# Editing a minibinder against ComFB

The target was the competence protein ComFB, from Bacillota.

Target sequence: MELSKSLFIEVLNLDIRRTKSYYEQISNHDLCDCTYCQNYVREIKATYPEIAEYLFSLGIDIEKPFETMPLEPDETGYIEYISAQYIVCGEPDDFVKTVIGSVNVDVAGAHPSTQINEAHFVIEIYPVRLKWVM

Starting binder sequence: NKERELIIETARKVIEFLLSLGMEPGESKRAKATVELPDGEIRTFLLTITRPEEDSPAFFAVVIVPKPGKPLIVVEFDKELNALSYREMNN

This is the structural model for those sequences.
Amino acid sequence: MELSKSLFIEVLNLDIRRTKSYYEQISNHDLCDCTYCQNYVREIKATYPEIAEYLFSLGIDIEKPFETMPLEPDETGYIEYISAQYIVCGEPDDFVKTVIGSVNVDVAGAHPSTQINEAHFVIEIYPVRLKWVM
Amino acid sequence: NKERELIIETARKVIEFLLSLGMEPGESKRAKATVELPDGEIRTFLLTITRPEEDSPAFFAVVIVPKPGKPLIVVEFDKELNALSYREMNN
Repeated sequence: MELSKSLFIEVLNLDIRRTKSYYEQISNHDLCDCTYCQNYVREIKATYPEIAEYLFSLGIDIEKPFETMPLEPDETGYIEYISAQYIVCGEPDDFVKTVIGSVNVDVAGAHPSTQINEAHFVIEIYPVRLKWVM
Repeated sequence: NKERELIIETARKVIEFLLSLGMEPGESKRAKATVELPDGEIRTFLLTITRPEEDSPAFFAVVIVPKPGKPLIVVEFDKELNALSYREMNN
């Protein structure tokens, strides 16, 4: 069966193995424990399992964000995080932005200092809307 | 259906390509596949292929973004590159 006339494959140079190792080495004491961050970690995987699966395929642990940018909880019992940011090992040149569900995934335009010496970059997912359970 | 067949065949060919480049057990690689269909339509898939360690029940797991905003597809292949499973994810 002829499903296609041609196929072009571009291997994207993401260091998934190093990214996975980076996240495996992060302990709970390294993570921000403010109530906004605690809420994020509690609710993010259950609320956005598709994003969690996508990030996991890139070696990223969705429950270990580098940064979150919360608004305030609203009267409906929800909170919007303008974005959440994640460290990725390697070079950003090969990162392909996309949309998963209703959430954009792209290289972050701005972020705090990471203090990481090895080659890395920061991505962000946005927007994220979660229940407020704190 | 034709979409499922296209995705499985595209993923199989990407796995074959990565193996020809020396992909080892335990590695994960990301690829972009651009497919021209017989009618001239161009499709672009983002894929992540994981080749598990030896003795895994599946030989390859593939996570595919078939189009921005559409559900992710997860396909597992055996060592002969037969599709063992095809699953659409939803939020």

Every structure and every effect on binding described here came from computation, not experiment.

## The paired strands and the neighbouring helix face

Trial 1 made the binder edits E36Q, G69N and L72F, and ranked far worse than the starting sequence. E36, in the binder's first strand, had formed a salt bridge with target K5, and loop residue G69 a backbone hydrogen bond with target V99. L72, in the fourth strand, had rested against target E50, E53, Y54 and I100. The variant could not be placed reliably, so its contacts were unknown.

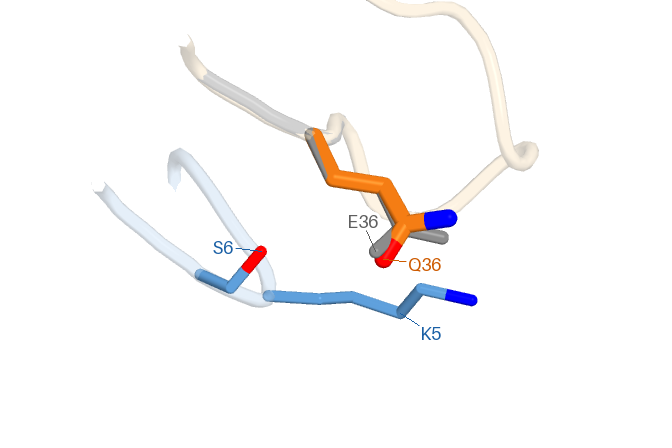
E36Q beside target K5 and S6, with the variant laid onto the parent's pose, the old side chain gray, the new one orange and target residues blue. These views use one predicted model apiece and draw its polar contacts as dashes; the description keeps to bonds found in a majority of the models.

Trial 2 combined S28V, L46K and L72M and was predicted to weaken binding greatly. Binder strand residues S28 and L46 had touched target I16 and V96, respectively. Lysine may have been a poor partner for the nonpolar valine, but no dependable complex emerged to support that idea.

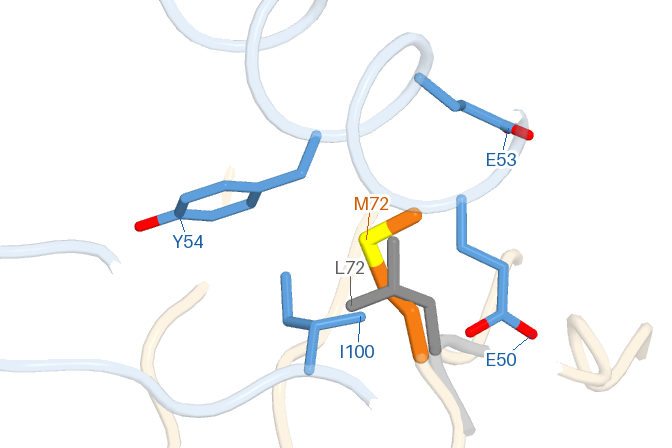
L72M with target E50, E53, Y54 and I100.

In trial 3, E36Y and P38Q ranked worse. Binder Y36 kept the backbone hydrogen bonds to target K5 and S6, but lost the salt bridge and the additional bond to S6. Loop position 38 shifted from target L3 to K5, and binder E5 also left L3. Strand pairing alone apparently did not replace what the original side chains had supplied.

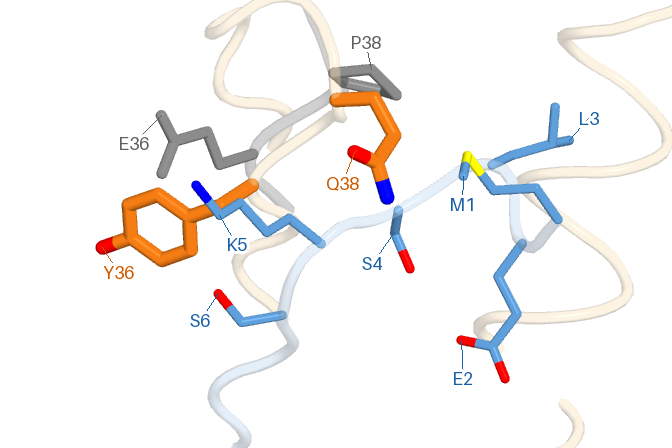
E36Y and P38Q alongside target residues M1 to S6.

Trial 4 introduced R30F, V65E and M89V, which together ranked better. In the binder's first strand, R30 had touched target L12 and L58 and hydrogen-bonded to Y54. F30 kept the backbone bond to target L12 and nestled among L12, L14, Y54, L58 and F95, a largely hydrophobic patch that plausibly suited an aromatic ring.

Binder loop position 65 gave up its packing on target Y54 and I100, while V89, in the fifth strand, touched target E50 and E53 as methionine had. Binder T48 and V62 gained contacts with target S57, and binder P66 with target T98. No edit could be credited alone, and all three were carried forward as the new parent sequence.

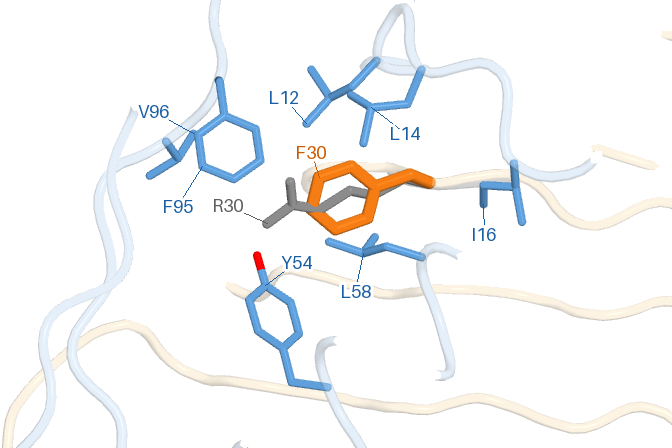
R30F among target L12, L14, I16, Y54, L58, F95 and V96.

## The target's N-terminal segment and acidic helix

With K13L, A31H and E36W, trial 5 ranked far worse than the parent sequence. Binder helix residue K13 had lain against target L7, A31 had only grazed the target strand from I9 to L12, and E36 had paired with target K5. Bulkier side chains might have disturbed the strand pairing, though the modelled complex was too uncertain to tell.

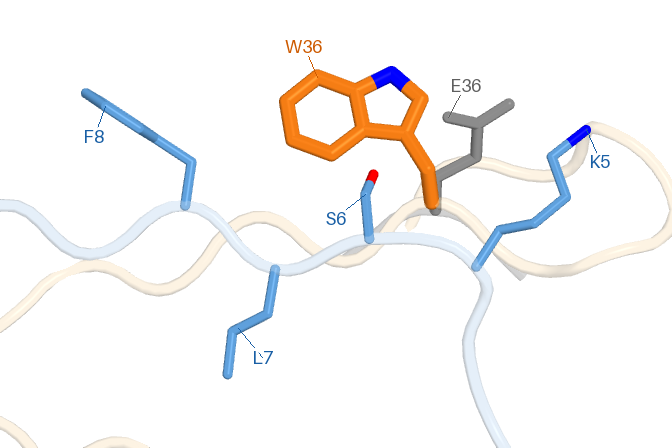
E36W near target K5, S6, L7 and F8, with the variant superimposed on the parent's pose.

Trial 6, L46S with V89E, was predicted to weaken binding sharply. The small, polar S46 in the binder's second strand lost leucine's hold on target V96. Binder E89 still touched target E50 but brought a negative charge close to target E53. Lost hydrophobic packing and charge repulsion were both plausible causes.

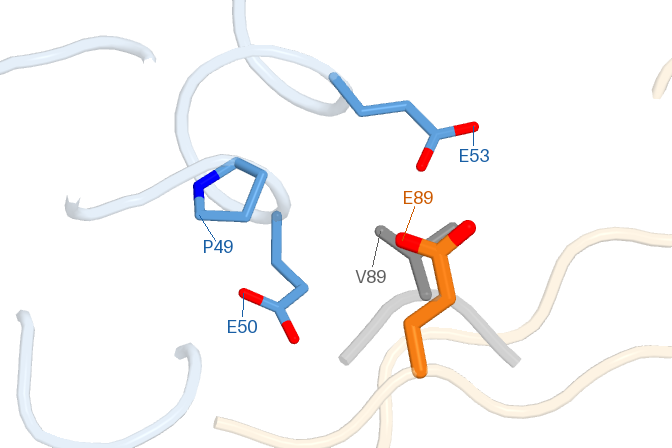
V89E beside target P49, E50 and E53.

L6M, E36I and V74R ranked worse in trial 7. In the binder's fourth strand, R74 turned a packing contact with target E53 into a salt bridge. However, binder I36 lost its links to target K5, keeping a backbone bond to S6 and leaning on F8. Helix position 6 made little contact before or after, and binder E5 and P38 both left target L3. These losses may have outweighed the new charge pair.

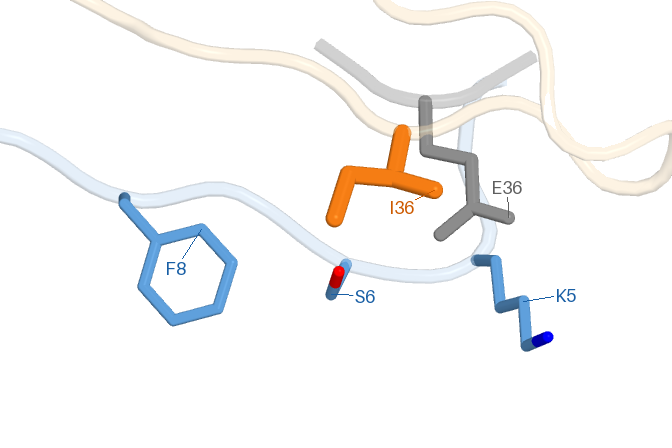
E36I with target K5, S6 and F8.

Trial 8 tested F30K and V35A, and the design ranked far worse. Binder K30 still reached target L12, L14 and L58, but lost F95 and hydrogen-bonded to Y54 instead of packing against it, much as arginine had. This fitted a preference for an aromatic ring over a long, charged side chain. Binder position 35 barely met the target in either form, although shortening it could have affected the binder's own packing.

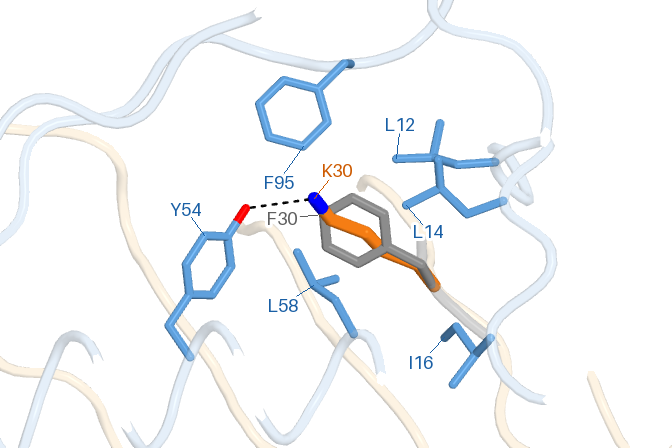
F30K among target L12, L14, I16, Y54, L58 and F95.

The loop edits of trial 9, P68T and N91W, were predicted to weaken binding. At the binder's C-terminus, tryptophan replaced a glancing contact with packing against target Y48, E50, I100 and G101. Meanwhile, binder T68 lost proline's contact with target V99, and binder V89 left target E53. Covering more surface at the chain's end was not enough in this combination.

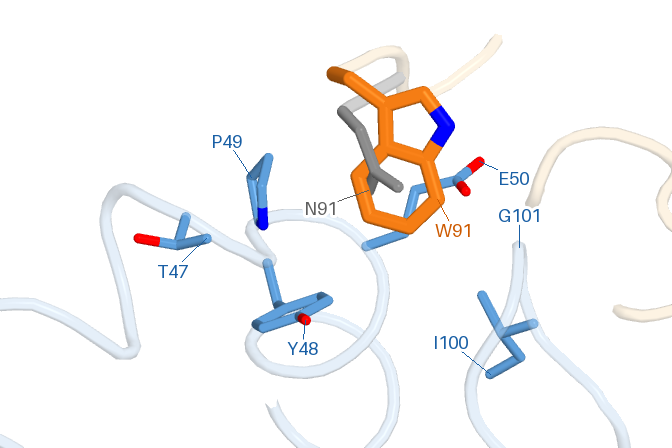
N91W near target T47, Y48, P49, E50, I100 and G101.

Trial 10 reversed two binder charges with E36R and K70D, and ranked worse. R36 retained only the backbone bond to target S6, consistent with a positive side chain being a poor partner for target K5. Binder E5 and P38 again lost target L3. Loop residue K70 had made no lasting contact, and D70 merely brushed target G101.

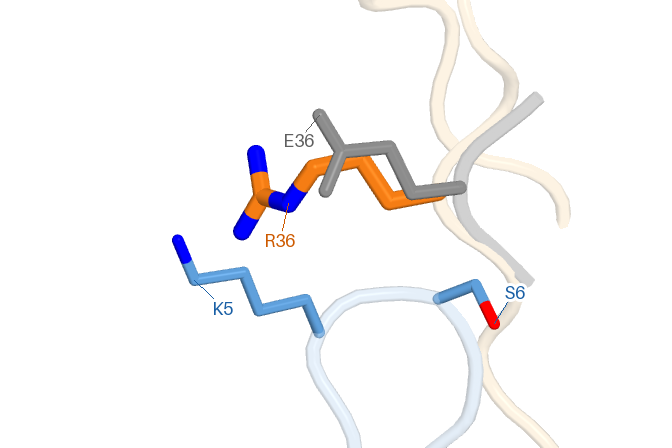
E36R beside target K5 and S6.

## The binder's helix and the end of its first strand

For V14F, P38V and L72I in trial 11, the prediction was much weaker binding. In the binder's helix, F14 added target V11 to its contact with I9, but neighbouring binder F17 lost target I9. Binder position 38 moved from target L3 to S4. Binder I72 touched target E50 and I100, without leucine's packing on E53 and Y54 or its backbone hydrogen bond to E50. All the replacements were hydrophobic, which suggested that shape mattered too.

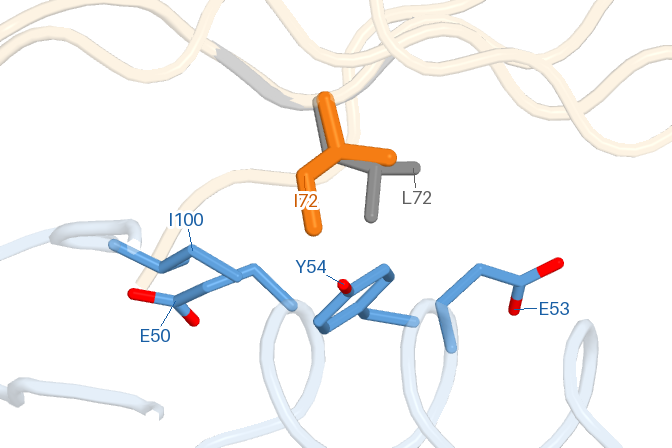
L72I with target E50, E53, Y54 and I100.

Trial 12 joined V14F to V35I and E36D and ranked far worse. In the parent sequence, V14 had touched target I9, V35 had sat at the fringe of the interface, and E36 had engaged target K5 and S6. No trustworthy arrangement was found for the variant, leaving the cause unresolved.

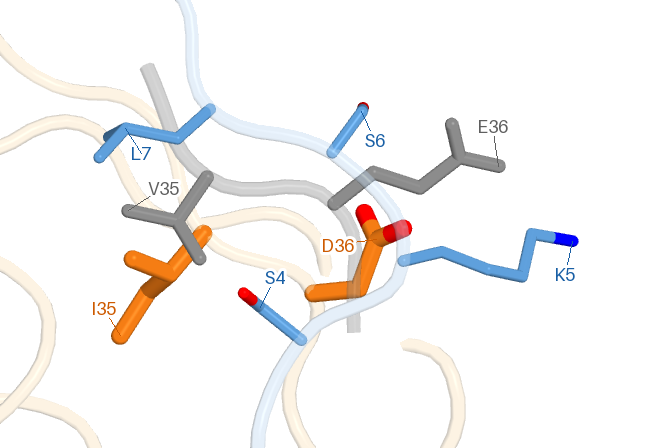
E36D and V35I near target S4, K5, S6 and L7, with the variant overlaid on the parent's pose.

In trial 13, E36D and P71S also ranked far worse. Binder D36 preserved the backbone pairing and the hydrogen bond to target S6, but neither packed against target K5 nor formed a salt bridge with it, probably because aspartate is one carbon shorter. Binder P38 left target L3, and loop position 71 lost a faint contact with target E50. These changes did not fully explain so large a drop.

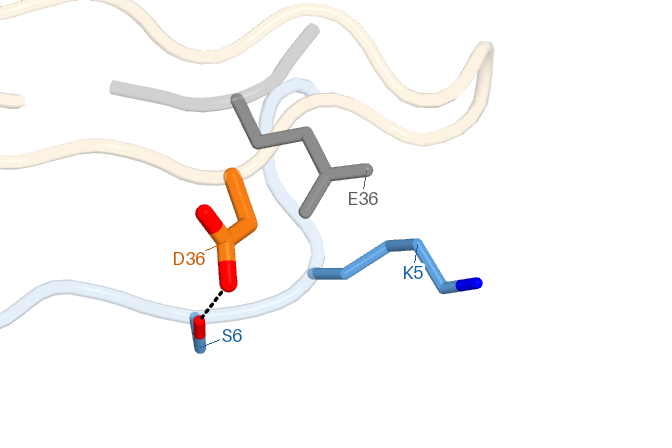
E36D beside target K5 and S6.

## The target strands around T98 and F8

Trial 14 made I64V and P66S, which were predicted to strengthen binding. In the binder's third strand, the smaller V64 kept isoleucine's contacts with target Y54 and I100. In the following loop, S66 touched target T98 as proline had, and added hydrogen bonds to T98 and the backbone of target V99. Serine offers a hydroxyl and a backbone NH, both absent from proline, which may have suited this strand edge.

Binder L46 also reached target T98, and binder N91 gained a backbone hydrogen bond to target E50, while V89 lost target E53. The two edits were not tested separately, and both entered the parent sequence.

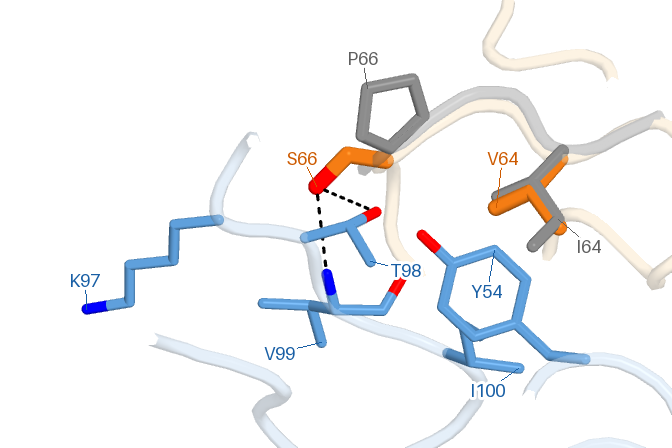
I64V and P66S with target Y54, K97, T98, V99 and I100.

E9D, E27D and T34I, the edits of trial 15, ranked far worse than this parent sequence. Binder D9 still touched target L3, and D27 remained barely in reach of target R17. In the first strand, I34 kept the backbone bond to target F8 and added packing against it. These local contacts did not explain the result. Elsewhere, some contacts formed, while binder L18, V62 and V64 lost target V11, S57 and Y54, respectively.

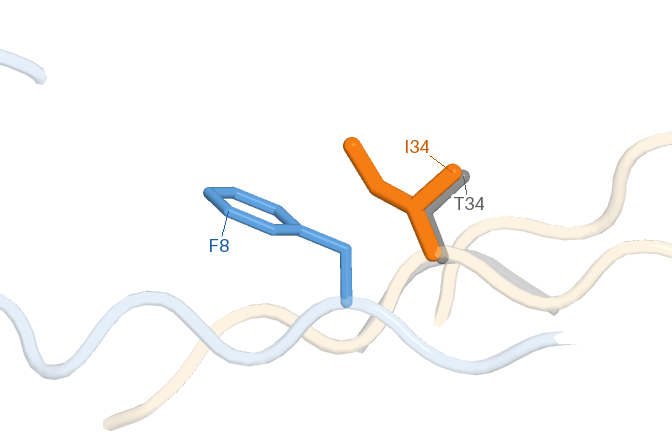
T34I beside target F8.

Trial 16 brought together E5Y, K32R and L72K, and was predicted to weaken binding greatly. Binder E5 had rested on target L3, and binder K32 had formed both a backbone bond and a salt bridge with target E10. L72K put a charge where leucine had fitted against the target helix, which may have been costly despite the nearby glutamates. The variant's placement was too uncertain to check.

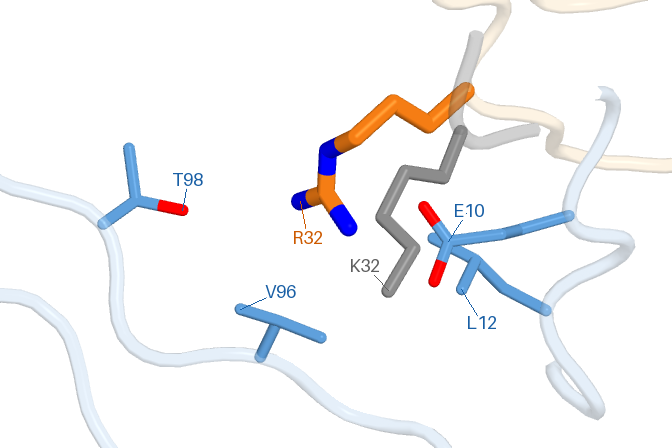
K32R with target E10, L12, V96 and T98.

In trial 17, V64D, E65R and V89A ranked far worse. Binder D64 hydrogen-bonded to target T98 but abandoned Y54 and I100, and binder L46 and S66 both lost target T98. Binder R65 found no stable partner, and A89 gave up valine's packing on target P49 and E50. A carboxylate probably suited the hydrophobic site at position 64 poorly, though the other edits could have contributed.

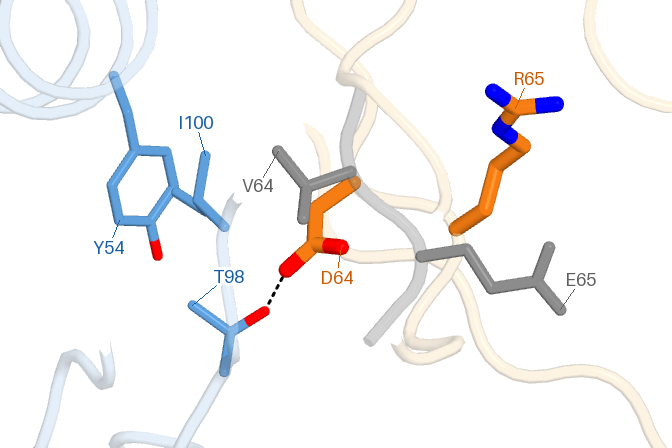
V64D and E65R near target Y54, T98 and I100.

## The whole interface

The best design was that of trial 14, carrying R30F, I64V, V65E, P66S and M89V. It ranked far better than the starting sequence, and its interface was predicted with confidence.

Final binder sequence: NKERELIIETARKVIEFLLSLGMEPGESKFAKATVELPDGEIRTFLLTITRPEEDSPAFFAVVVESKPGKPLIVVEFDKELNALSYREVNN

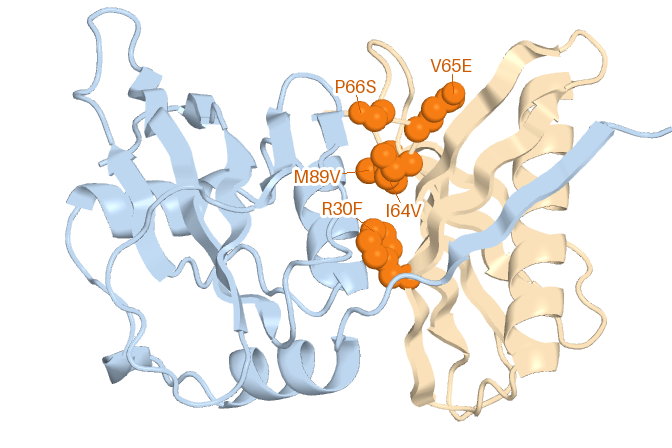
The final complex, with the target pale blue, the binder pale orange and side chains that differ from the start shown as orange spheres.

The predictions favored a binder whose first strand paired with the target from K5 to L12, through the backbones of binder positions 30, 32, 34 and 36, while its helix covered target L3, L7, I9 and V11. Because edits always came in groups, the side-chain preferences remained inferences. Along that strand, they pointed to an aromatic ring at 30 against target L12, L14 and L58, with K32 retained opposite target E10. Glutamate was preferred at 36: every design that replaced it ranked lower, although the final model showed it packing on target K5 without the earlier salt bridge.

Across the rest of the binder, the predictions favored leucine at 46 against target V96, a compact hydrophobic residue at 64 against target Y54 and I100, and a small hydrogen-bond donor at 66 beside target T98 and V99. Against the target helix from P49 to Y54, they favored leucine at 72 and an uncharged valine at 89. Changes to avoid included lysine at 30, polar residues at 46, acidic residues at 64 or 89, and even conservative replacements of E36 or L72. New contacts often failed to help when established ones were lost along the way.